Designing a nanobody against a Bifidobacterium KTSC domain-containing protein

Target, a KTSC domain-containing protein from Bifidobacterium: MSNLLEANGLRLGYTAKTVTVVEPATGFKIVFNNDGTVRSNTFPDEALPLVKGYFKRSYPFVEDARAVDREYA

Starting nanobody, numbered sequentially along the chain: EVQLVESGGGVVQPGGSLRLSCAASGFTFSNYAMSWVRQAPGKGPEWVSSIARRSGSTLYADSVKGRFTISRDNSKNTLYLQMNSLRPEDTALYYCAKESLRGLGADYSSQGTLVTVSS

Structure prediction before any mutation:
């Protein structure tokens, strides 16, 4: 898994098929499929709108990073 | 050869504004996400903002959100950062980066542009 961004208290990483968001201070973690469905989650329910919003706004950057990976592979 | 050349830094009063520019060459600018990173004296690098290639989507550090605006002009191979409502804690050397979302490597040789915010 490649790290993409660590800022605003969150670390975002990706694979070809998943995006992972971690909050290092707590160890909470969520794994999204590319379509935004949740594969696994340990964040509290009240944090889900925030982390899902973060996923949506970050997803174009994941696509850019994957494109760069293919060019430099 | 990838080259990134920053300009537009300077000394401003708190509450002031500056616009940074980053001229890019040696790669197809429009195919890459671009970022601004800053380094305050005695501190490590801090990610500031990024802009995606296709959607124009932007991301900001919470510390600058609402005050800074990232933009790009692909026809001029240029990345911009509009900085408004500047604070003393924004004082830093500002760099633009290609692919900085995957971490900042030692291969970036740009000098950056210094922004000093002081009364």

All structures and binding outcomes described here were computed predictions, not measurements.

1. The first mutant made two changes to the nanobody: Y32H in CDR1, where the tyrosine lay against target V68, and S57A in CDR2, where the serine touched target P60. It scored level with the starting design, which remained the baseline. H32 found no steady partner, while A57 still met P60. Binder R53 lost its salt bridge to target D64 but reached V68, and binder L104 gained a backbone hydrogen bond with target L4, so gains and losses may have cancelled.

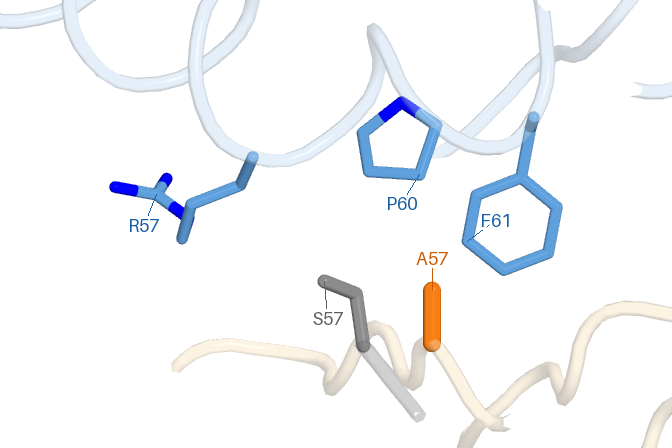
S57A beside target R57, P60 and F61, with the old side chain gray, the new one orange and target residues blue. Throughout, dashed lines are the polar contacts of just the one model drawn; the text goes by what most predictions agree on, which may be fewer bonds.

2. Next came A33Y in CDR1 and T58E in CDR2. The alanine had rested on target F61, and the threonine had grazed target R57 and F61. Predicted binding was essentially unchanged, and neither change was kept. Y33 retained F61, touched target L4 and hydrogen-bonded to its backbone, while E58 stayed peripheral. Why the added contacts brought no gain was unclear.

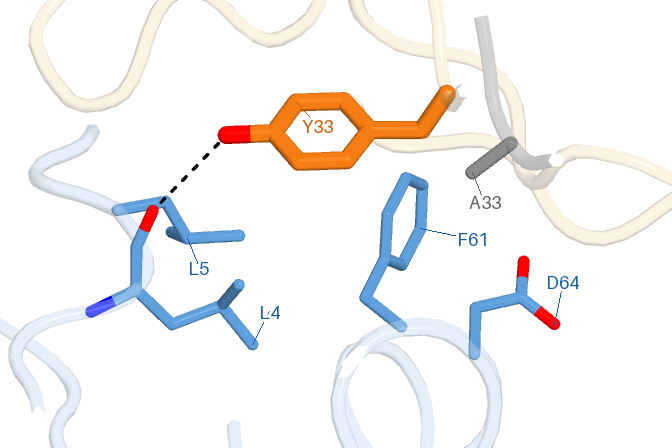
A33Y with target L4, L5, F61 and D64.

3. Y32L, A52R and S57R replaced residues that touched target V68, F61 and P60, respectively. The mutant scored below the baseline and was dropped. It could not be placed reliably on the target; two long, charged side chains may have been hard to fit against the nonpolar P60 and F61.

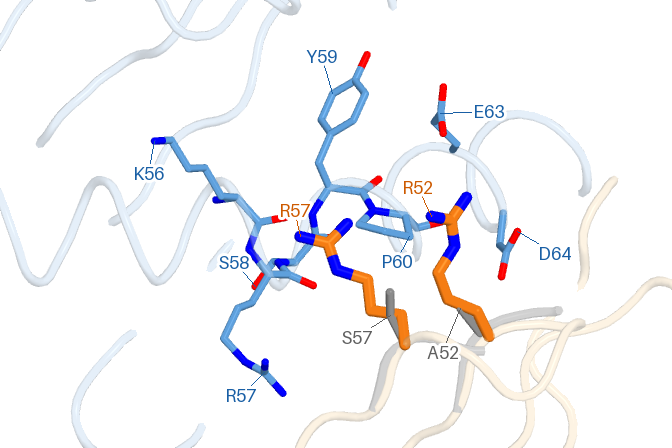
A52R and S57R laid onto the baseline pose, near target R57, P60, E63 and D64.

4. S50M and T58Y enlarged two CDR2 residues, the first in contact with target F61 and the second just within reach of target R57 and F61. Predicted binding was weaker, so the baseline stood. No dependable binding mode emerged. Crowding near F61 was plausible, though neither change was tested alone.

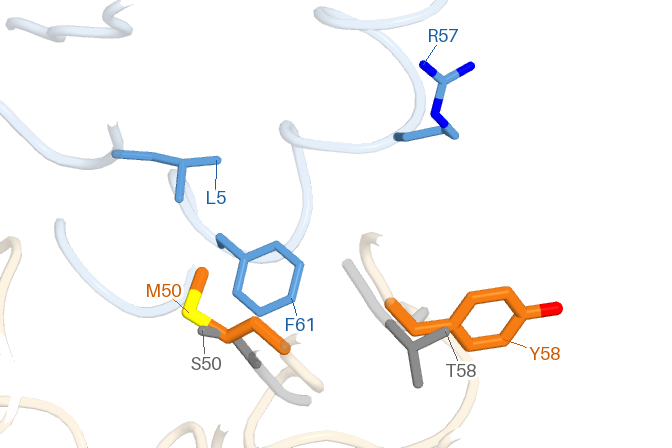
S50M and T58Y with target L5, R57 and F61.

5. A52H altered only the CDR2 alanine that sat on target F61. This mutant was predicted to bind better and became the baseline. The histidine lay against target P60, F61 and D64, hydrogen-bonding to D64 and to the backbone of P60. Its compact, polar ring probably suited this border between a nonpolar patch and an acidic side chain.

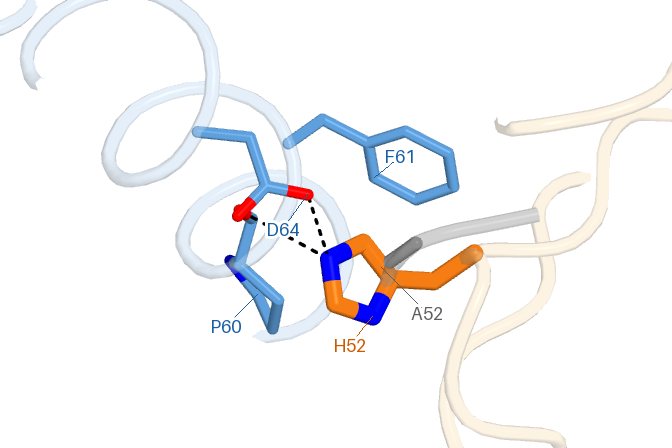
A52H with target P60, F61 and D64.

6. H52W replaced that histidine, with its contacts to target P60, F61 and D64. It came with T58Y, at a residue skimming target R57, and L104W, at a leucine touching target L5. The mutant scored far below the baseline and was discarded. Its placement was uncertain, but three larger aromatics may have overfilled the interface while sacrificing the histidine's hydrogen bonds.

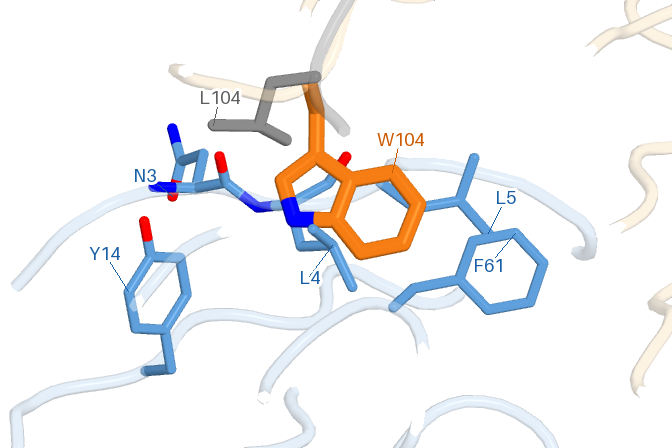
L104W laid onto the baseline pose, near target N3, L4, L5 and Y14.

7. A33G, S50I and L59K all fell around target F61, which binder A33 and L59 contacted and S50 brushed; L59 also lay along target R57. Predicted binding was much weaker, and the baseline held. There was no trustworthy pose to inspect. Lysine may have been repelled by R57, and the other changes could have spoiled the fit around F61.

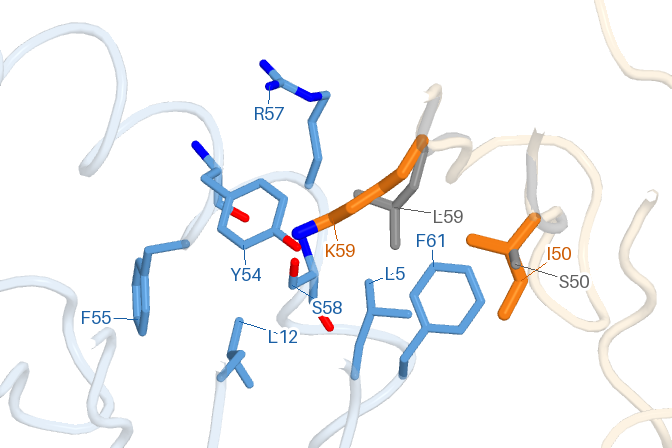
L59K and S50I laid onto the baseline pose, near target L5, Y54, R57 and F61.

8. R53A removed the CDR2 arginine that leaned on target D64 and formed a salt bridge with it. The mutant was far inferior by the score and was not kept. It had no well-defined pose, suggesting that this baseline relied on the arginine to anchor CDR2.

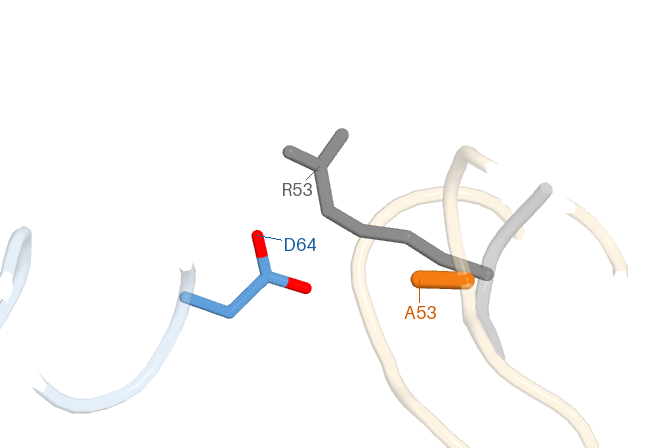
R53A laid onto the baseline pose, beside target D64.

9. S57A was now made alone, at the serine touching target P60. It scored about the same as the baseline and was not adopted. Alanine kept the P60 contact, so the serine hydroxyl apparently contributed little.

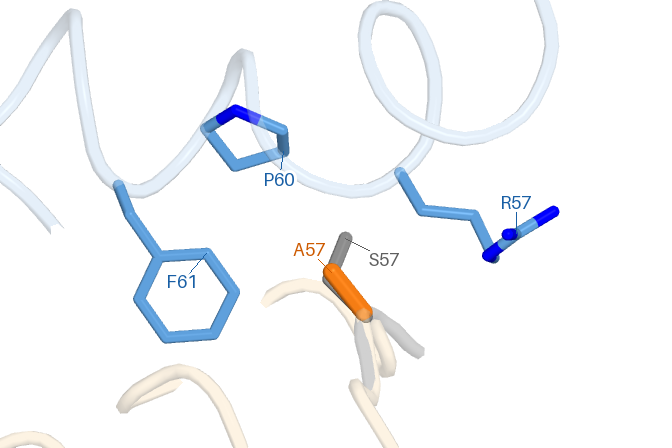
S57A with target R57, P60 and F61.

10. R53N, T58W and L104F changed the arginine paired with target D64, the threonine grazing target R57 and the leucine on target L5. The mutant was predicted to bind much worse and was set aside. No reliable complex was obtained. Losing the salt bridge could have been enough, as in mutant 8, which left the aromatics' effect unknown.

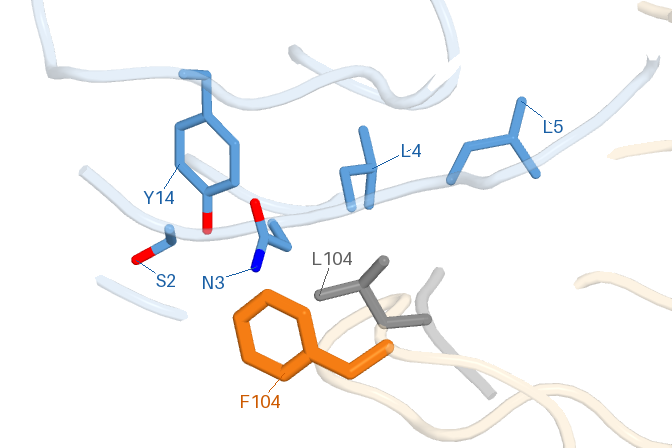
L104F with target N3, L4, L5 and Y14.

11. R53Q and R102S replaced the arginines bridging to target D64 and D69, the latter arginine also touching target V68, while L104F again altered the contact with target L5. This combination scored far below the baseline, which stayed in place. The pose was unresolved, probably because neutral side chains could not stand in for the two charge pairs.

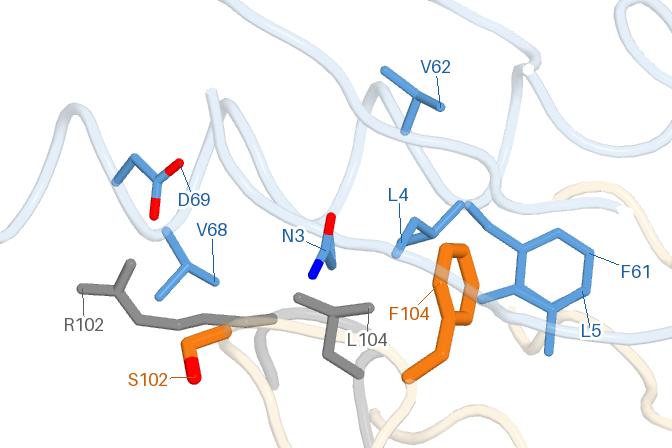
L104F and R102S laid onto the baseline pose, near target L4, L5, V68 and D69.

12. H52A and R53A trimmed the histidine on target P60, F61 and D64 and the arginine paired with D64. They were joined by S100G, at a CDR3 serine with no steady target contact. Predicted binding was stronger, and all three changes entered the baseline. The nanobody shifted: A52 sat on F61, the backbones of A53 and R54 hydrogen-bonded to D64, and G100 lightly touched target N3 and L4. Binder N31 reached target V68 and binder W47 reached target N8, while binder Y60 and D62 lost their hydrogen bonds to N8. Backbone recognition of D64 apparently made R53 dispensable, in contrast to mutant 8. The smaller residue at 52 or the flexible glycine may have allowed the shift, but their effects were not separated.

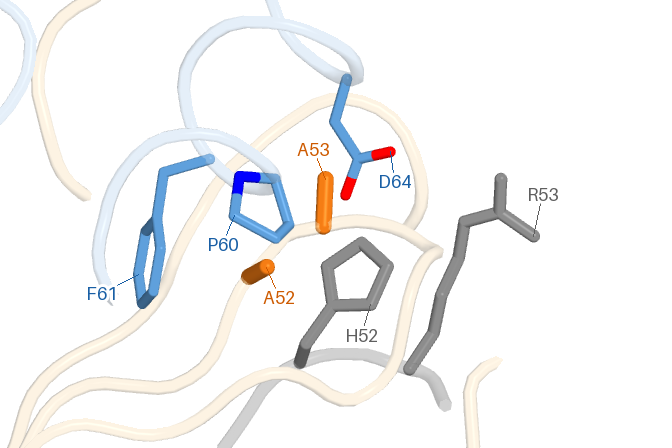
H52A and R53A with target P60, F61 and D64.

13. S55T changed a CDR2 serine that hydrogen-bonded to target D64 through both backbone and side chain, and R102F changed an arginine now resting on target Y72. The pair was expected to hurt binding greatly and was rejected. T55 kept the hydrogen bonds, but F102 lay against target N3 instead, and binder S57 lost target P60. The relocation of residue 102 seemed the likelier cause, although threonine's extra methyl could also have disturbed CDR2.

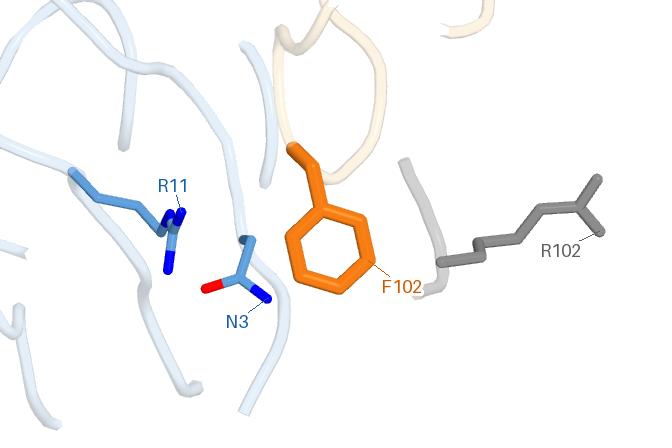
R102F near target N3 and R11, with the old binder laid onto the new pose.

14. R54F replaced a CDR2 arginine that formed a salt bridge with target E71 and a backbone hydrogen bond to target D64. In CDR3, E99G removed a side chain touching target L5. The mutant was far inferior by the score, leaving the baseline as it was. The pose moved, F54 only grazed D64, G99 had no stable contact, and binder S55 lost its backbone bond to D64. Losing the charge pair and loosening the hold on D64 probably outweighed the packing gained elsewhere.

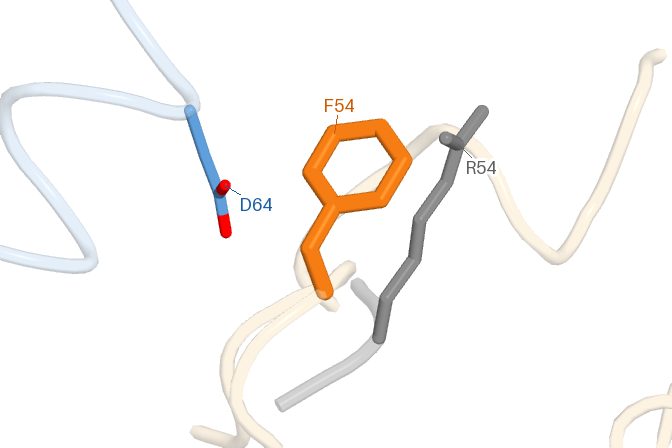
R54F beside target D64, with the old binder laid onto the new pose.

15. A52G, S55K and G100A altered the alanine on target F61, the serine bonded to target D64 and the glycine near target N3 and L4. Predicted binding was much weaker, and none was retained. G52 scarcely reached F61, K55 kept the backbone bond to D64 but not the side-chain one, and A100 made no lasting contact. New hydrogen bonds from binder G56 and S57 apparently did not compensate, though no single change could be blamed.

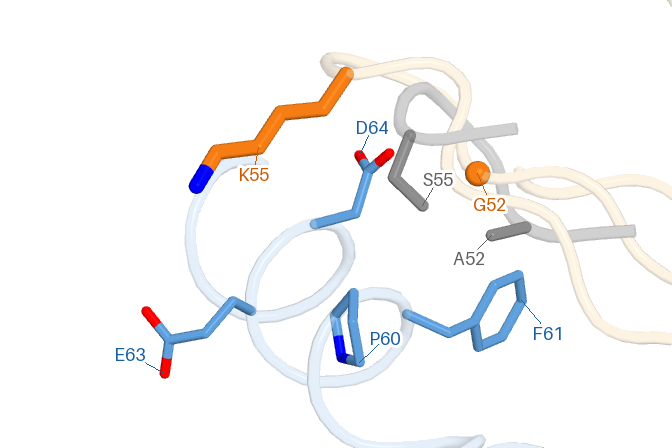
S55K and A52G with target P60, F61, E63 and D64.

16. S35T, at a CDR1 serine in marginal contact with target L5, was combined with S57A, at the serine now touching target P60 and F61. The mutant scored above the baseline and replaced it. Both new residues made much the same contacts as the old, and binder E99 lost L5, so the contacts did not explain the gain. Alanine may have suited the nonpolar patch in this pose, but it had been neutral in mutant 9, and T35 could equally have mattered.

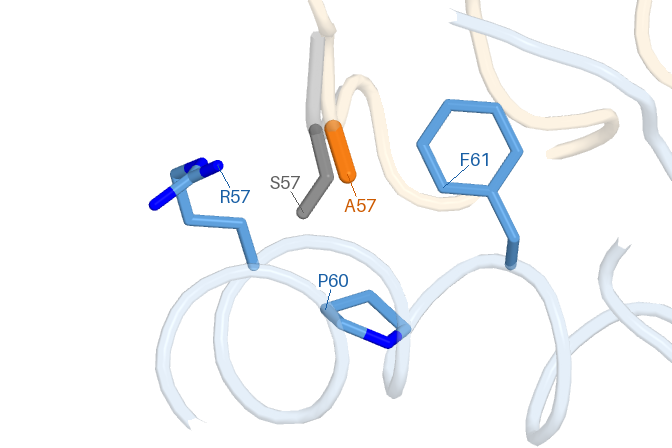
S57A with target R57, P60 and F61.

Mutant 16 was the best design overall. It differed from the start by S35T, R53A, S57A and S100G, had a confidently modelled interface and was predicted to bind far better.

Final nanobody: EVQLVESGGGVVQPGGSLRLSCAASGFTFSNYAMTWVRQAPGKGPEWVSSIAARSGATLYADSVKGRFTISRDNSKNTLYLQMNSLRPEDTALYYCAKEGLRGLGADYSSQGTLVTVSS

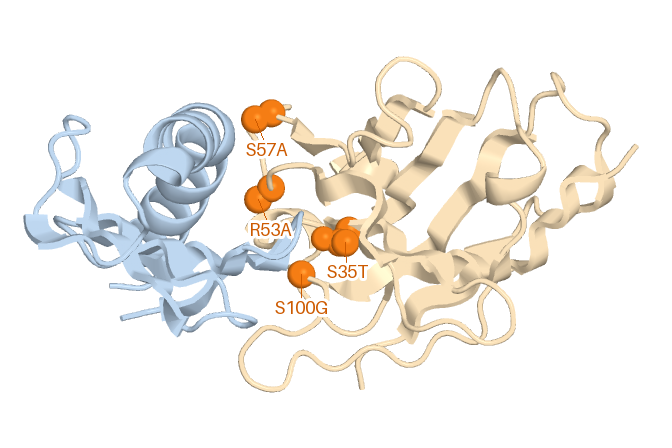
The final complex, with the target pale blue, the binder pale orange and side chains that differ from the start as orange spheres.

The predictions favored a binder that covered target P60 and F61 with mostly small side chains and offered hydrogen bonds to target D64. In the final design, binder A33, S50, A52, A57 and L59 surrounded F61, while the backbones of A53, R54 and S55 and the S55 hydroxyl held D64. At the edges, binder R54 paired its positive charge with target E71, polar N31 met target V68 and hydrogen-bonded to target Y72, and aromatic W47 covered target A7 and N8.

Mutants with arginine or tryptophan at binder position 52, or larger residues at 50, were predicted to bind worse, always alongside other changes. Size alone was not the rule, since in the earlier pose histidine at 52 was favored and tyrosine at 33 tolerated. Above all, the predictions disfavored weakening the hold on target D64 unless something took its place, as the CDR2 backbone appeared to do for the R53 salt bridge.